Student: The target is a transglycosylase from Paenibacillus alvei, or possibly one domain of it: MNCTCNQCKHEFDIDVQSRVLFDDVEEMYFTCPKCSEHYRVTVSNTDIRKKIKQIQKATADGNVNRMKKLKKQVNKMVEDLKEEVKNHG

The starting antibody Fv is: VH: EVKLVESGGGLVQPGGSLKLSCAASGITFSSYDMSWVRQTPEKRLEWVAYINKDGSIKYYPDTVKGRFTISRDNAKNSLYLQMSSLRSEDTAMYYCARVFTINGFKYGMDVWGAGTTVTVSS VL: DIQMTQSPSSLSASLGGKVTITCKASQDISKELAWYQHKPGKGPRLLIQYADKLQPDIPSRFTGSGSGRDYSFSISNLEPEDIAIYYCLQHFFLWTFGGGTQLEIK

Co-folded model of the target and the binder:
């Protein structure tokens, strides 16, 4: 995915990386290669990652209703985790 | 620079087979899910195959299931589409495309090749 | 299967004007909808993800909106380079494109 850095206006292809923030919480992010500006894509924990595997299975099974329910659950879990990350530290 | 280049298109008779290739450069190919999408002569876009980054998960629409097989060779930065039992309705421009996935959500295709033409005709 | 009904199939507009294209899904897709521009000889270009999130290198005169089943895409201040076919794509369950809209500029 190509983007323009908001800070320095450099154009680059996004290279998504991950790191552990704390406990089982991981951040997916990328940085501008010119100015090192940090851009968070999302966060996850063990429970979220397990639910994502269930989404993959529901999709393979063609179970649209289960997949929709699981996606809504993951979205809520991610939003709750974002608040936890914001308040940590 | 991210670049995807399709090849292997051509003219084939109904019932025939054809293997398409897509060469990727400028990206860490093994980190990304990939897809094949075709544009029919009527200018409709149709998704025809998906493969995740390590090749363990593949999806197909019913229109091609059992006839098309997507595969990848991450060591060669290459994506493939094996097509068999070809029909006239498979005539299209075939594109390989990169799929971006976050939290189990599969987003649109953000990088595309210029396509390779497949014509299925007597 | 999720079906996408895109309207209109073609339209013509003047330079500097505004056009709007719509897509209706057969079920709620929770904003998992993208918009593409396609010009001859090139692969499609991603303009908008998640209904309203403009890609970083795309001009702000391209906009998207909608929720549930109903989605809209608009181009303002039309330029000659905007002549193309435009497609929506749902990515909620697998991938389904709309039928496409050919934009002409007179």
């Amino acid at each position: 995915m190509n983007c323009t850095c908001n800070q320095c206006k450099h154009e680059f292809d996004i290279d998504v990386q991950s790191r552990v923030l704390f406990d089982d919480v991981e951040e997916m992010y990328f940085t501008c290669p010119k100015c090192s500006e940090h851009y968070r894509v999302t966060v996850s924990n063990t429970d979220i990652r397990k639910k994502i595997k269930q989404i993959q299975k529901a999709t393979a099974d063609g179970n649209v209703n289960r997949m929709k329910k699981l996606k809504k659950q993951v979205n809520k879990m991610v939003e709750d985790l974002k608040e936890e990350v914001k308040n940590h530290g | 620079e991210v670049k995807l280049v399709e090849s292997g298109g051509g003219l084939v008779q109904p019932g025939g087979s054809l293997k398409l290739s897509c060469a990727a450069s400028g990206i860490t190919f093994s980190s990304y899910d990939m897809s094949w999408v075709r544009q029919t002569p009527e200018k409709r876009l149709e998704w025809v195959a998906y493969i995740n980054k390590d090749g363990s998960i593949k999806y197909y629409p019913d229109t091609v299931k059992g006839r098309f097989t997507i595969s990848r060779d991450n060591a060669k930065n290459s994506l493939y589409l094996q097509m068999s039992s070809l029909r006239s309705e498979d005539t299209a421009m075939y594109y390989c495309a990169r799929v971006f996935t976050i939290n189990g959500f599969k987003y649109g295709m953000d990088v595309w090749g210029a396509g390779t033409t497949v014509t299925v005709s007597s | 299967d999720i079906q996408m009904t895109q309207s209109p199939s073609s339209l013509s507009a003047s330079l500097g004007g505004k056009v709007t294209i719509t897509c209706k899904a057969s079920q709620d897709i929770s904003k998992e909808l993208a918009w593409y521009q396609h010009k001859p000889g090139k692969g499609p270009r991603l303009l908008i993800q998640y209904a309203d999130k403009l890609q970083p290198d795309i001009p702000s005169r391209f906009t998207g909106s909608g929720s549930g089943r109903d989605y809209s895409f608009s181009i303002s201040n039309l330029e000659p380079e905007d002549i193309a076919i435009y497609y929506c794509l749902q990515h909620f369950f697998l991938w389904t494109f709309g039928g496409g809209t050919q934009l002409e500029i007179k």

Where do they meet?

Tutor: The structures come from models, and all binding effects are predicted from those interfaces rather than measured. Numbering is sequential along each chain. Antibody residues are marked HC (heavy chain) or LC (light chain); unmarked residues are the target's.

HC CDR3 reaches Met1 and Val16, the strand at Val41 and Thr42, and helical residues Ile52, Lys71 and Asn75. HC CDR2 lies against Gln56, Thr59 and Ala60, while LC CDR3 covers the area around Val64, Met67 and Lys68.

Student: What about arginine in place of HC Gly104, with tryptophan in place of LC Phe92?

Tutor: The glycine grazes Ile52 and Ile55. The phenylalanine rests on Met67 and Lys68, its backbone hydrogen-bonded to Lys71. This mutant is predicted to weaken binding greatly and has no reliable pose. Arginine may suit these lysine-rich helices poorly, or tryptophan may be too bulky.

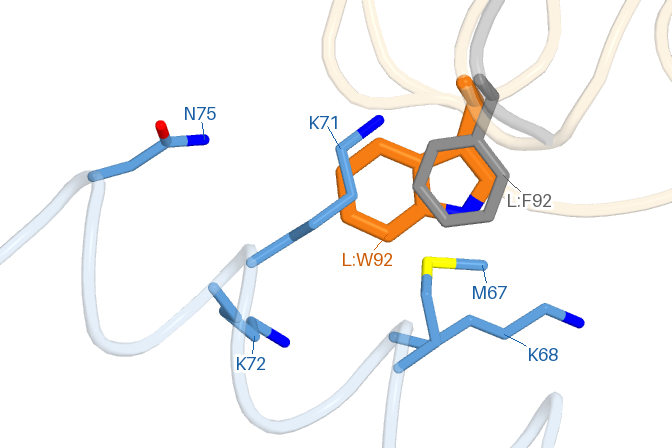
Tryptophan in place of LC Phe92 near Met67, Lys68 and Lys71, with the old side chain gray, the new orange and target residues blue. Dashes in these pictures mark polar contacts in a single prediction; the text goes by what most predictions agree on, which may be fewer bonds.

Student: And asparagine in place of LC Gln55, with tyrosine in place of LC Phe92?

Tutor: The glutamine, in CDR2, only brushes Met1; the phenylalanine lies on Met67 and Lys68. The pair is predicted to be tolerated, with little change, and is not kept. Asparagine makes no lasting contact, while tyrosine retains the packing and hydrogen-bonds to Lys68 instead of Lys71. Gains and losses here and elsewhere may cancel.

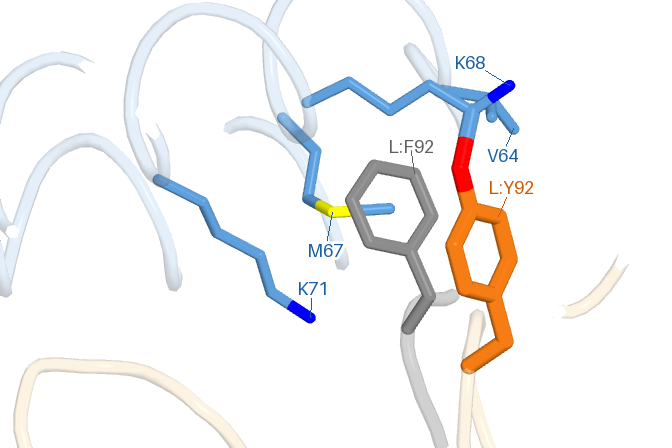
Tyrosine in place of LC Phe92, beside Met67, Lys68 and Lys71.

Student: How about glutamine in place of HC Ile57 and threonine in place of HC Asn103?

Tutor: The isoleucine touches Gln56; the asparagine hydrogen-bonds to Thr42 and touches Ile52. These mutations are expected to reduce affinity. The pose is uncertain, so contacts cannot explain why.

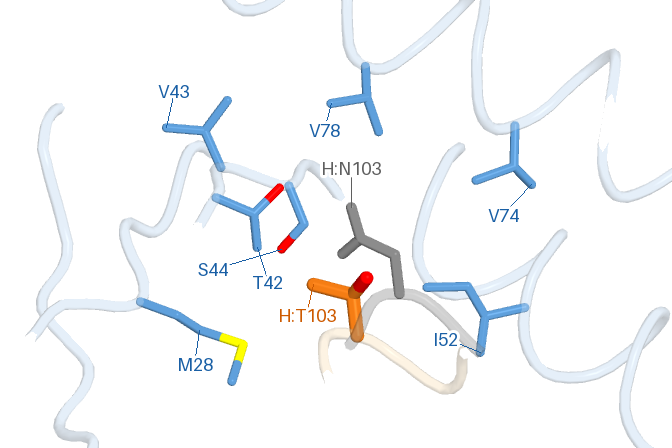
Threonine in place of HC Asn103, overlaid on the earlier pose near Thr42 and Ile52.

Student: Suppose we have tryptophan in place of HC Tyr59 and asparagine in place of LC Glu32?

Tutor: The tyrosine covers Thr59 and Ala60 and hydrogen-bonds to the Gln56 backbone. The glutamate, in CDR1, forms a salt bridge with Lys71. This is expected to hurt badly. No dependable pose emerges, but losing both the hydroxyl and the charge could matter.

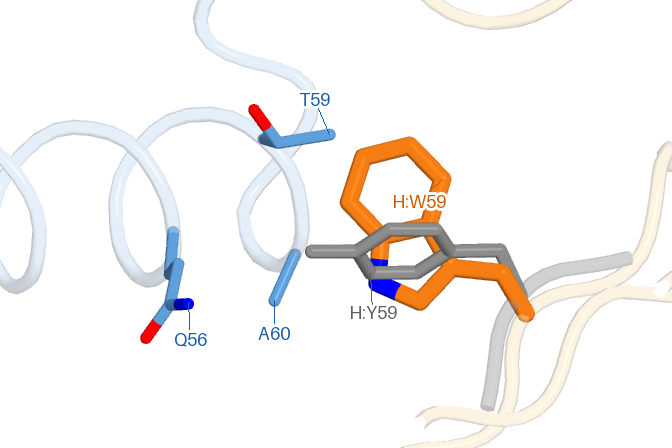
Tryptophan in place of HC Tyr59, overlaid on the earlier pose near Gln56, Thr59 and Ala60.

Student: What of tryptophan in place of LC Phe92 with histidine in place of LC Phe93?

Tutor: The first ring meets Met67 and Lys68; the second nestles among Thr59, Gly62, Val64 and Met67. The combination is predicted to weaken binding. Its geometry is unresolved, though histidine may be too polar for that patch.

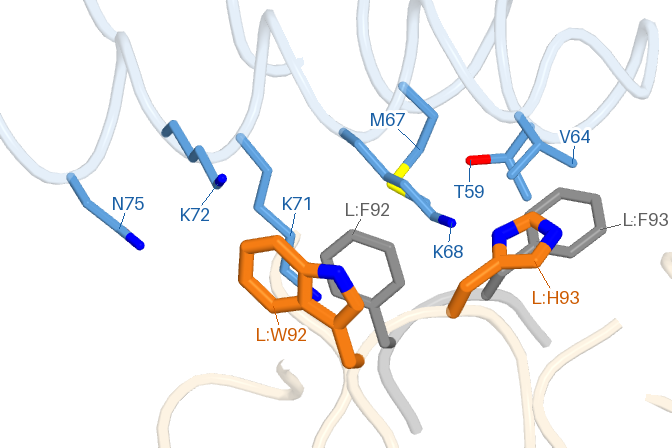
Tryptophan and histidine in place of LC Phe92 and LC Phe93, near Val64, Met67 and Lys68.

Student: And leucine in place of HC Asn103, with serine in place of LC Gln27?

Tutor: The asparagine has its hydrogen bond to Thr42, and the glutamine hardly reaches Val64. This mutant is expected to enhance affinity greatly and becomes the current lead. Leucine gives up the hydrogen bond and lies against Met28, Thr42 and Ser44, while serine has no stable contact. Nonpolar packing on the strands probably outweighs a few contacts lost elsewhere, although neither mutation is tested alone.

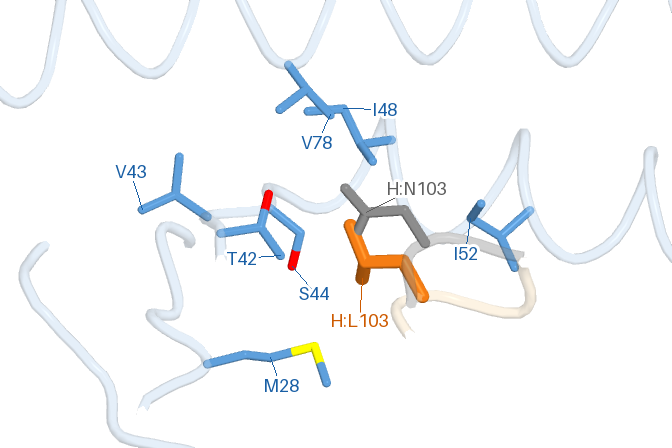
Leucine in place of HC Asn103, among Met28, Thr42, Ser44 and Ile52.

Student: From there, what about leucine in place of LC Phe93 and isoleucine in place of LC Leu94?

Tutor: Both original residues touch Thr59, and the ring also reaches Gly62, Val64 and Met67. The pair is predicted to be very damaging, with no trustworthy pose. Both replacements are hydrophobic, which suggests that shape matters here too.

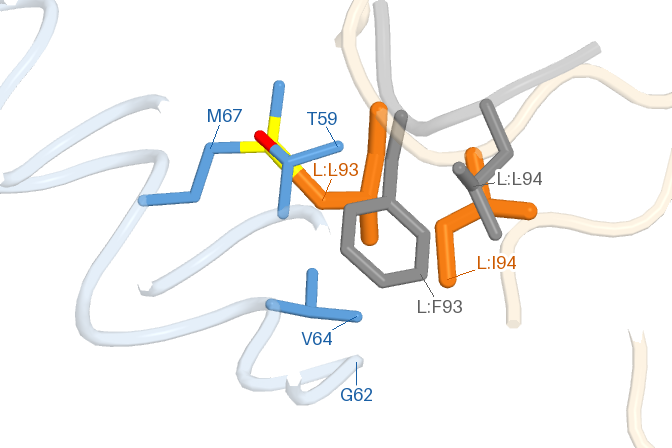
Leucine and isoleucine in place of LC Phe93 and LC Leu94, near Thr59, Val64 and Met67.

Student: How does tyrosine in place of HC Leu103 fare, with isoleucine in place of LC Phe93?

Tutor: The leucine sits on Met28, Thr42 and Ser44, the phenylalanine in its patch around Val64. This is expected to reduce affinity sharply. Tyrosine gains a hydrogen bond to Glu26 and touches Arg49, but leaves Thr42. Isoleucine meets Met67 and Lys68, abandoning Thr59, Gly62 and Val64. The new bond apparently cannot repay the lost packing.

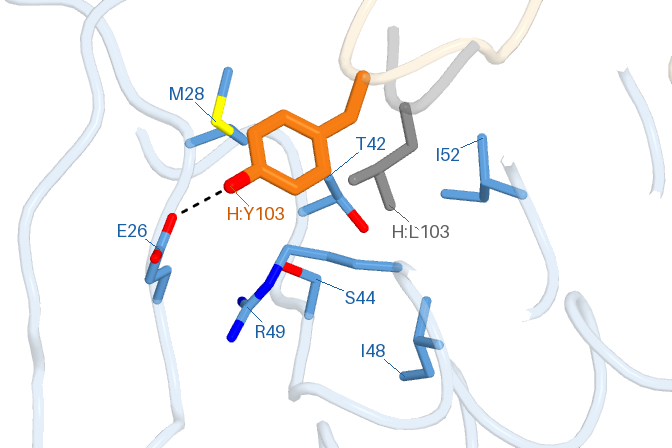
Tyrosine in place of HC Leu103, near Glu26, Met28, Ser44 and Arg49.

Student: And phenylalanine in place of HC Tyr32, with proline in place of LC Leu94?

Tutor: The tyrosine, in CDR1, hydrogen-bonds to the Ile14 backbone; the leucine touches Thr59. These mutations are predicted to weaken binding severely. The placement is uncertain, but phenylalanine lacks the hydroxyl and proline may distort LC CDR3.

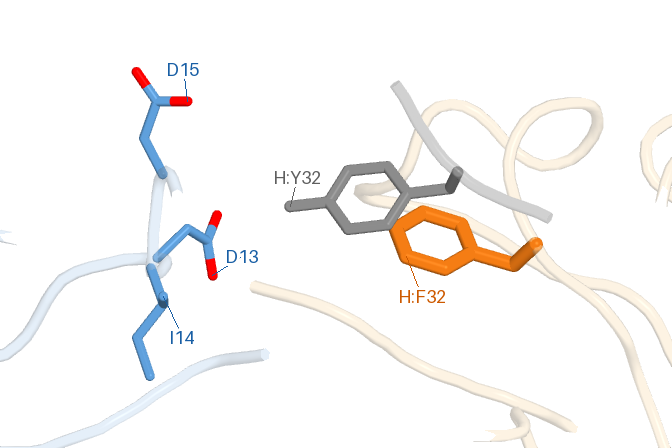
Phenylalanine in place of HC Tyr32, beside Asp13, Ile14 and Asp15.

Student: What about leucine in place of HC Ile57 and glutamate in place of HC Gly104?

Tutor: The isoleucine contacts Gln56, and the glycine just skims Ile52. The pair is expected to help, and both join the current lead. Leucine keeps the Gln56 contact, while glutamate lies along Ile52 and Gln56 and hydrogen-bonds to the latter. HC Ile102 regains Thr42, and HC Phe105 regains Asn75. Glutamate plausibly fills unused space against the helix, though leucine may contribute.

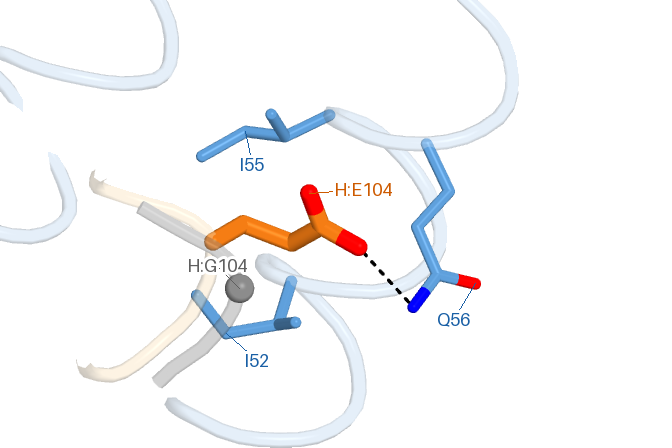
Glutamate in place of HC Gly104, beside Ile52, Ile55 and Gln56.

Student: And asparagine in place of HC Thr28, with glutamate in place of HC Ile102?

Tutor: The threonine makes glancing contact with Asp15; the isoleucine rests on Val41 and Thr42. This mutant is predicted to be highly damaging. It has no convincing pose, but burying a charge against that strand would probably be costly.

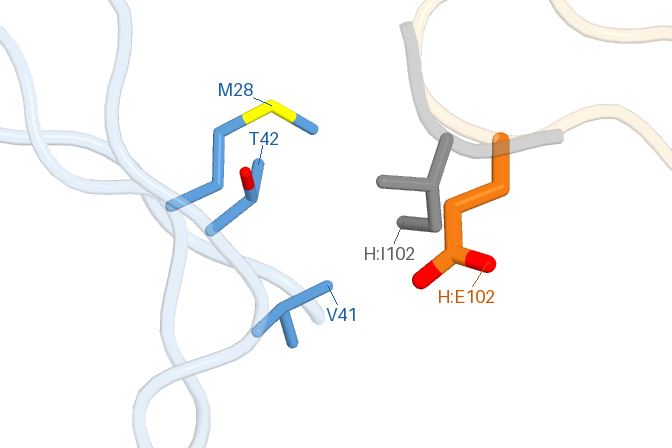
Glutamate in place of HC Ile102, near Met28, Val41 and Thr42.

Student: What happens with tyrosine in place of HC Phe100 and serine in place of HC Ile102?

Tutor: The phenylalanine contacts Met1, Ile14 and Val16, and the isoleucine Val41 and Thr42. The change is expected to hurt considerably. Without a settled pose, I can only infer that these largely nonpolar surfaces disfavor added polarity.

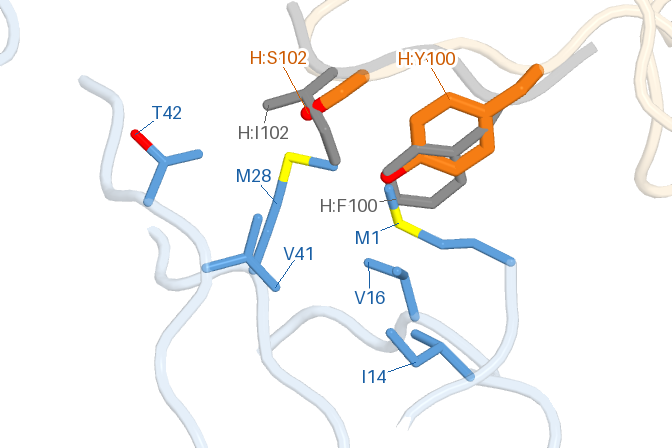
Tyrosine and serine in place of HC Phe100 and HC Ile102, near Met1, Val16, Val41 and Thr42.

Student: How about histidine in place of HC Leu103 and isoleucine in place of LC Phe93?

Tutor: The leucine now touches Ile52 as well as the strands; the phenylalanine spans Thr59, Met67 and the loop between them. This is predicted to weaken binding markedly, and the new contacts are unclear. Both hydrophobic fits may suffer.

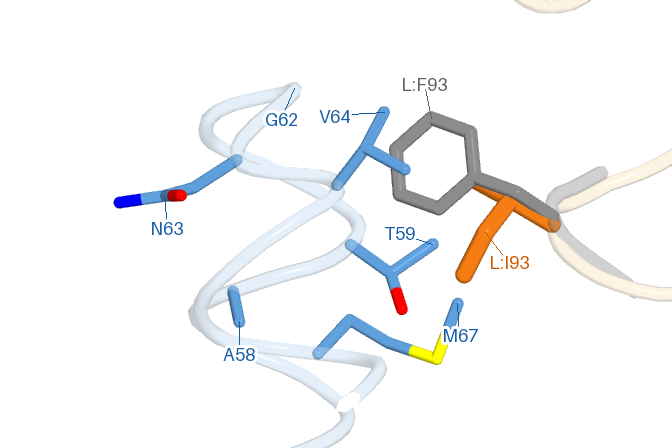
Isoleucine in place of LC Phe93, overlaid on the earlier pose near Thr59, Val64 and Met67.

Student: And tyrosine in place of HC Ser31, with valine in place of HC Tyr59?

Tutor: The serine hydrogen-bonds to Asp15, and HC Tyr59 covers Thr59 and Ala60. The pair is expected to reduce affinity greatly. No clear arrangement emerges; the new ring may crowd Asp15, or valine may fall short of the helix.

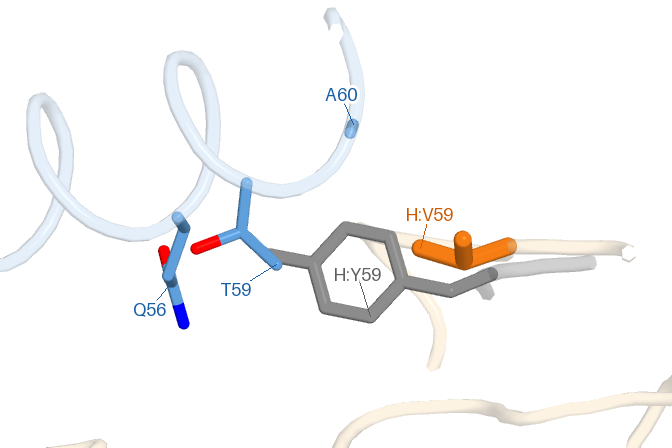
Valine in place of HC Tyr59, near Gln56, Thr59 and Ala60.

Student: What of isoleucine in place of both HC Leu103 and HC Met109?

Tutor: The leucine contacts Met28, Thr42, Ser44 and Ile52; the methionine has no consistent target partner. This mutant is predicted to be severely damaging and cannot be placed reliably. Branching near the backbone may fit poorly at HC position 103, or the methionine may support the loop.

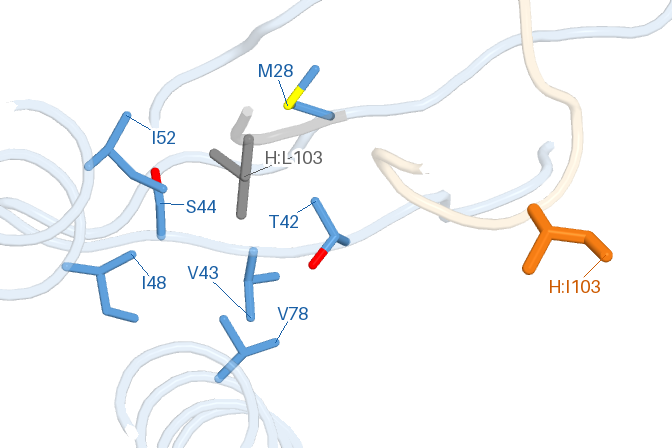
Isoleucine in place of HC Leu103, overlaid on the earlier pose near Met28, Thr42 and Ser44.

Student: And leucine in place of LC Phe92, with phenylalanine in place of LC Trp95?

Tutor: LC Phe92 lies against Met67, Lys68 and Lys71, whereas the tryptophan makes no sustained target contact. The pair is predicted to be advantageous and enters the current lead. Leucine keeps Met67, Lys68 and the backbone bond to Lys71. LC Asp28 gains a backbone hydrogen bond to Lys68 and HC Thr28 meets Asp15, but LC Glu32 loses its salt bridge. Smaller side chains may let the loop settle better; either could be responsible.

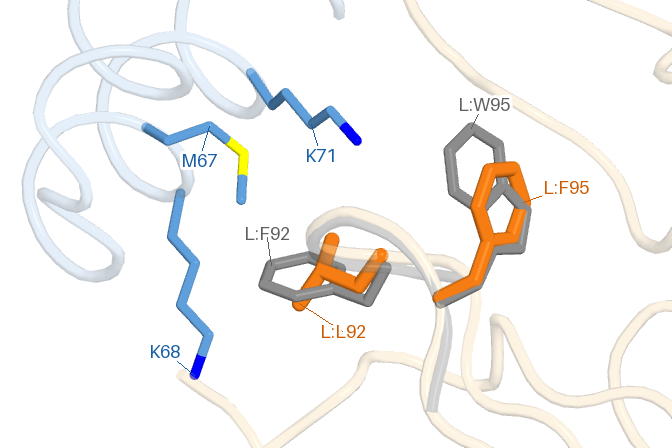
Leucine and phenylalanine in place of LC Phe92 and LC Trp95, with Met67, Lys68 and Lys71.

Student: What about asparagine in place of HC Ser31 and tryptophan in place of HC Asp110?

Tutor: The serine hydrogen-bonds to Asp15. The aspartate bonds to the Met1 backbone, though it sits near the like-charged Asp13. This is expected to hurt substantially. The pose shifts, asparagine only grazes Val16 and Gln17, and tryptophan finds no steady partner. Losing the hydrogen bonds probably outweighs any relief from repulsion.

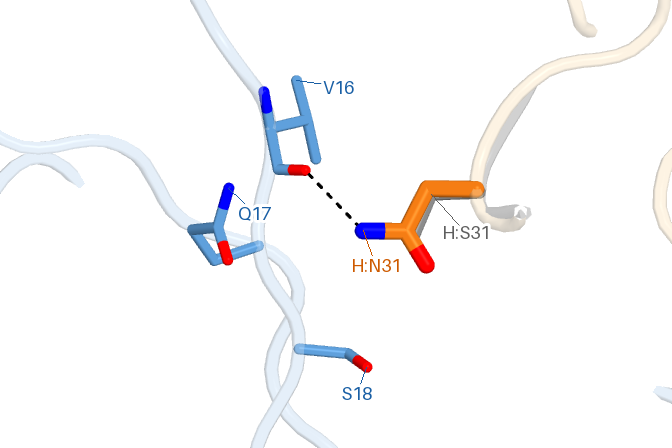
Asparagine in place of HC Ser31 near Val16 and Gln17, with the old binder overlaid on the new pose.

Student: Which design comes out best overall?

Tutor: The one carrying HC Leu57, HC Leu103, HC Glu104, LC Ser27, LC Leu92 and LC Phe95. Together these are predicted to strengthen binding greatly over the start, with a confidently modelled interface: VH: EVKLVESGGGLVQPGGSLKLSCAASGITFSSYDMSWVRQTPEKRLEWVAYINKDGSLKYYPDTVKGRFTISRDNAKNSLYLQMSSLRSEDTAMYYCARVFTILEFKYGMDVWGAGTTVTVSS VL: DIQMTQSPSSLSASLGGKVTITCKASSDISKELAWYQHKPGKGPRLLIQYADKLQPDIPSRFTGSGSGRDYSFSISNLEPEDIAIYYCLQHLFLFTFGGGTQLEIK

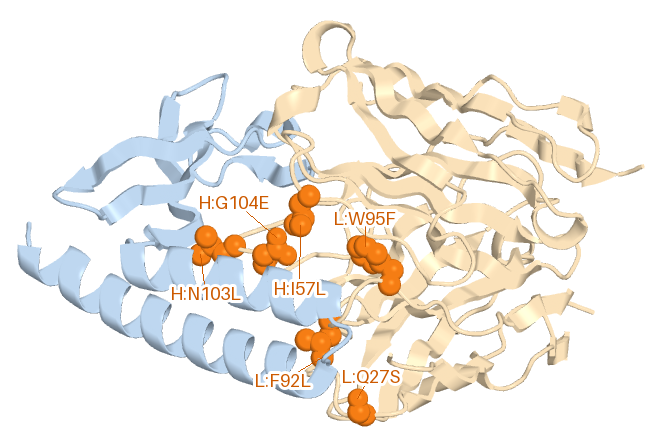
The final complex, with the target pale blue, the binder pale orange and side chains differing from the start as orange spheres.

Student: So what does this target want from a binder?

Tutor: The predictions favor a largely hydrophobic HC CDR3: HC Phe100 against Met1, Ile14 and Val16, HC Ile102 and HC Leu103 on the strands around Met28 and Thr42, and HC Phe105 against Lys71, Val74 and Asn75. Beside them, HC Glu104 supplies packing and a hydrogen bond to Gln56. On the helices and their connecting loop, they favor aromatic rings at HC Tyr59 and LC Phe93, with a moderately sized hydrophobic residue at LC position 92. At the edge, they favor keeping the hydrogen bonds of HC Ser31, HC Tyr32 and HC Asp110.

They disfavor polar residues at HC position 102; threonine, isoleucine, histidine or tyrosine at HC position 103; arginine at HC position 104; tryptophan at LC position 92; and histidine or aliphatic residues at LC position 93. Because the mutations come in pairs, each preference is an inference, but closely fitting shape appears to count for more than hydrophobicity alone or one extra hydrogen bond.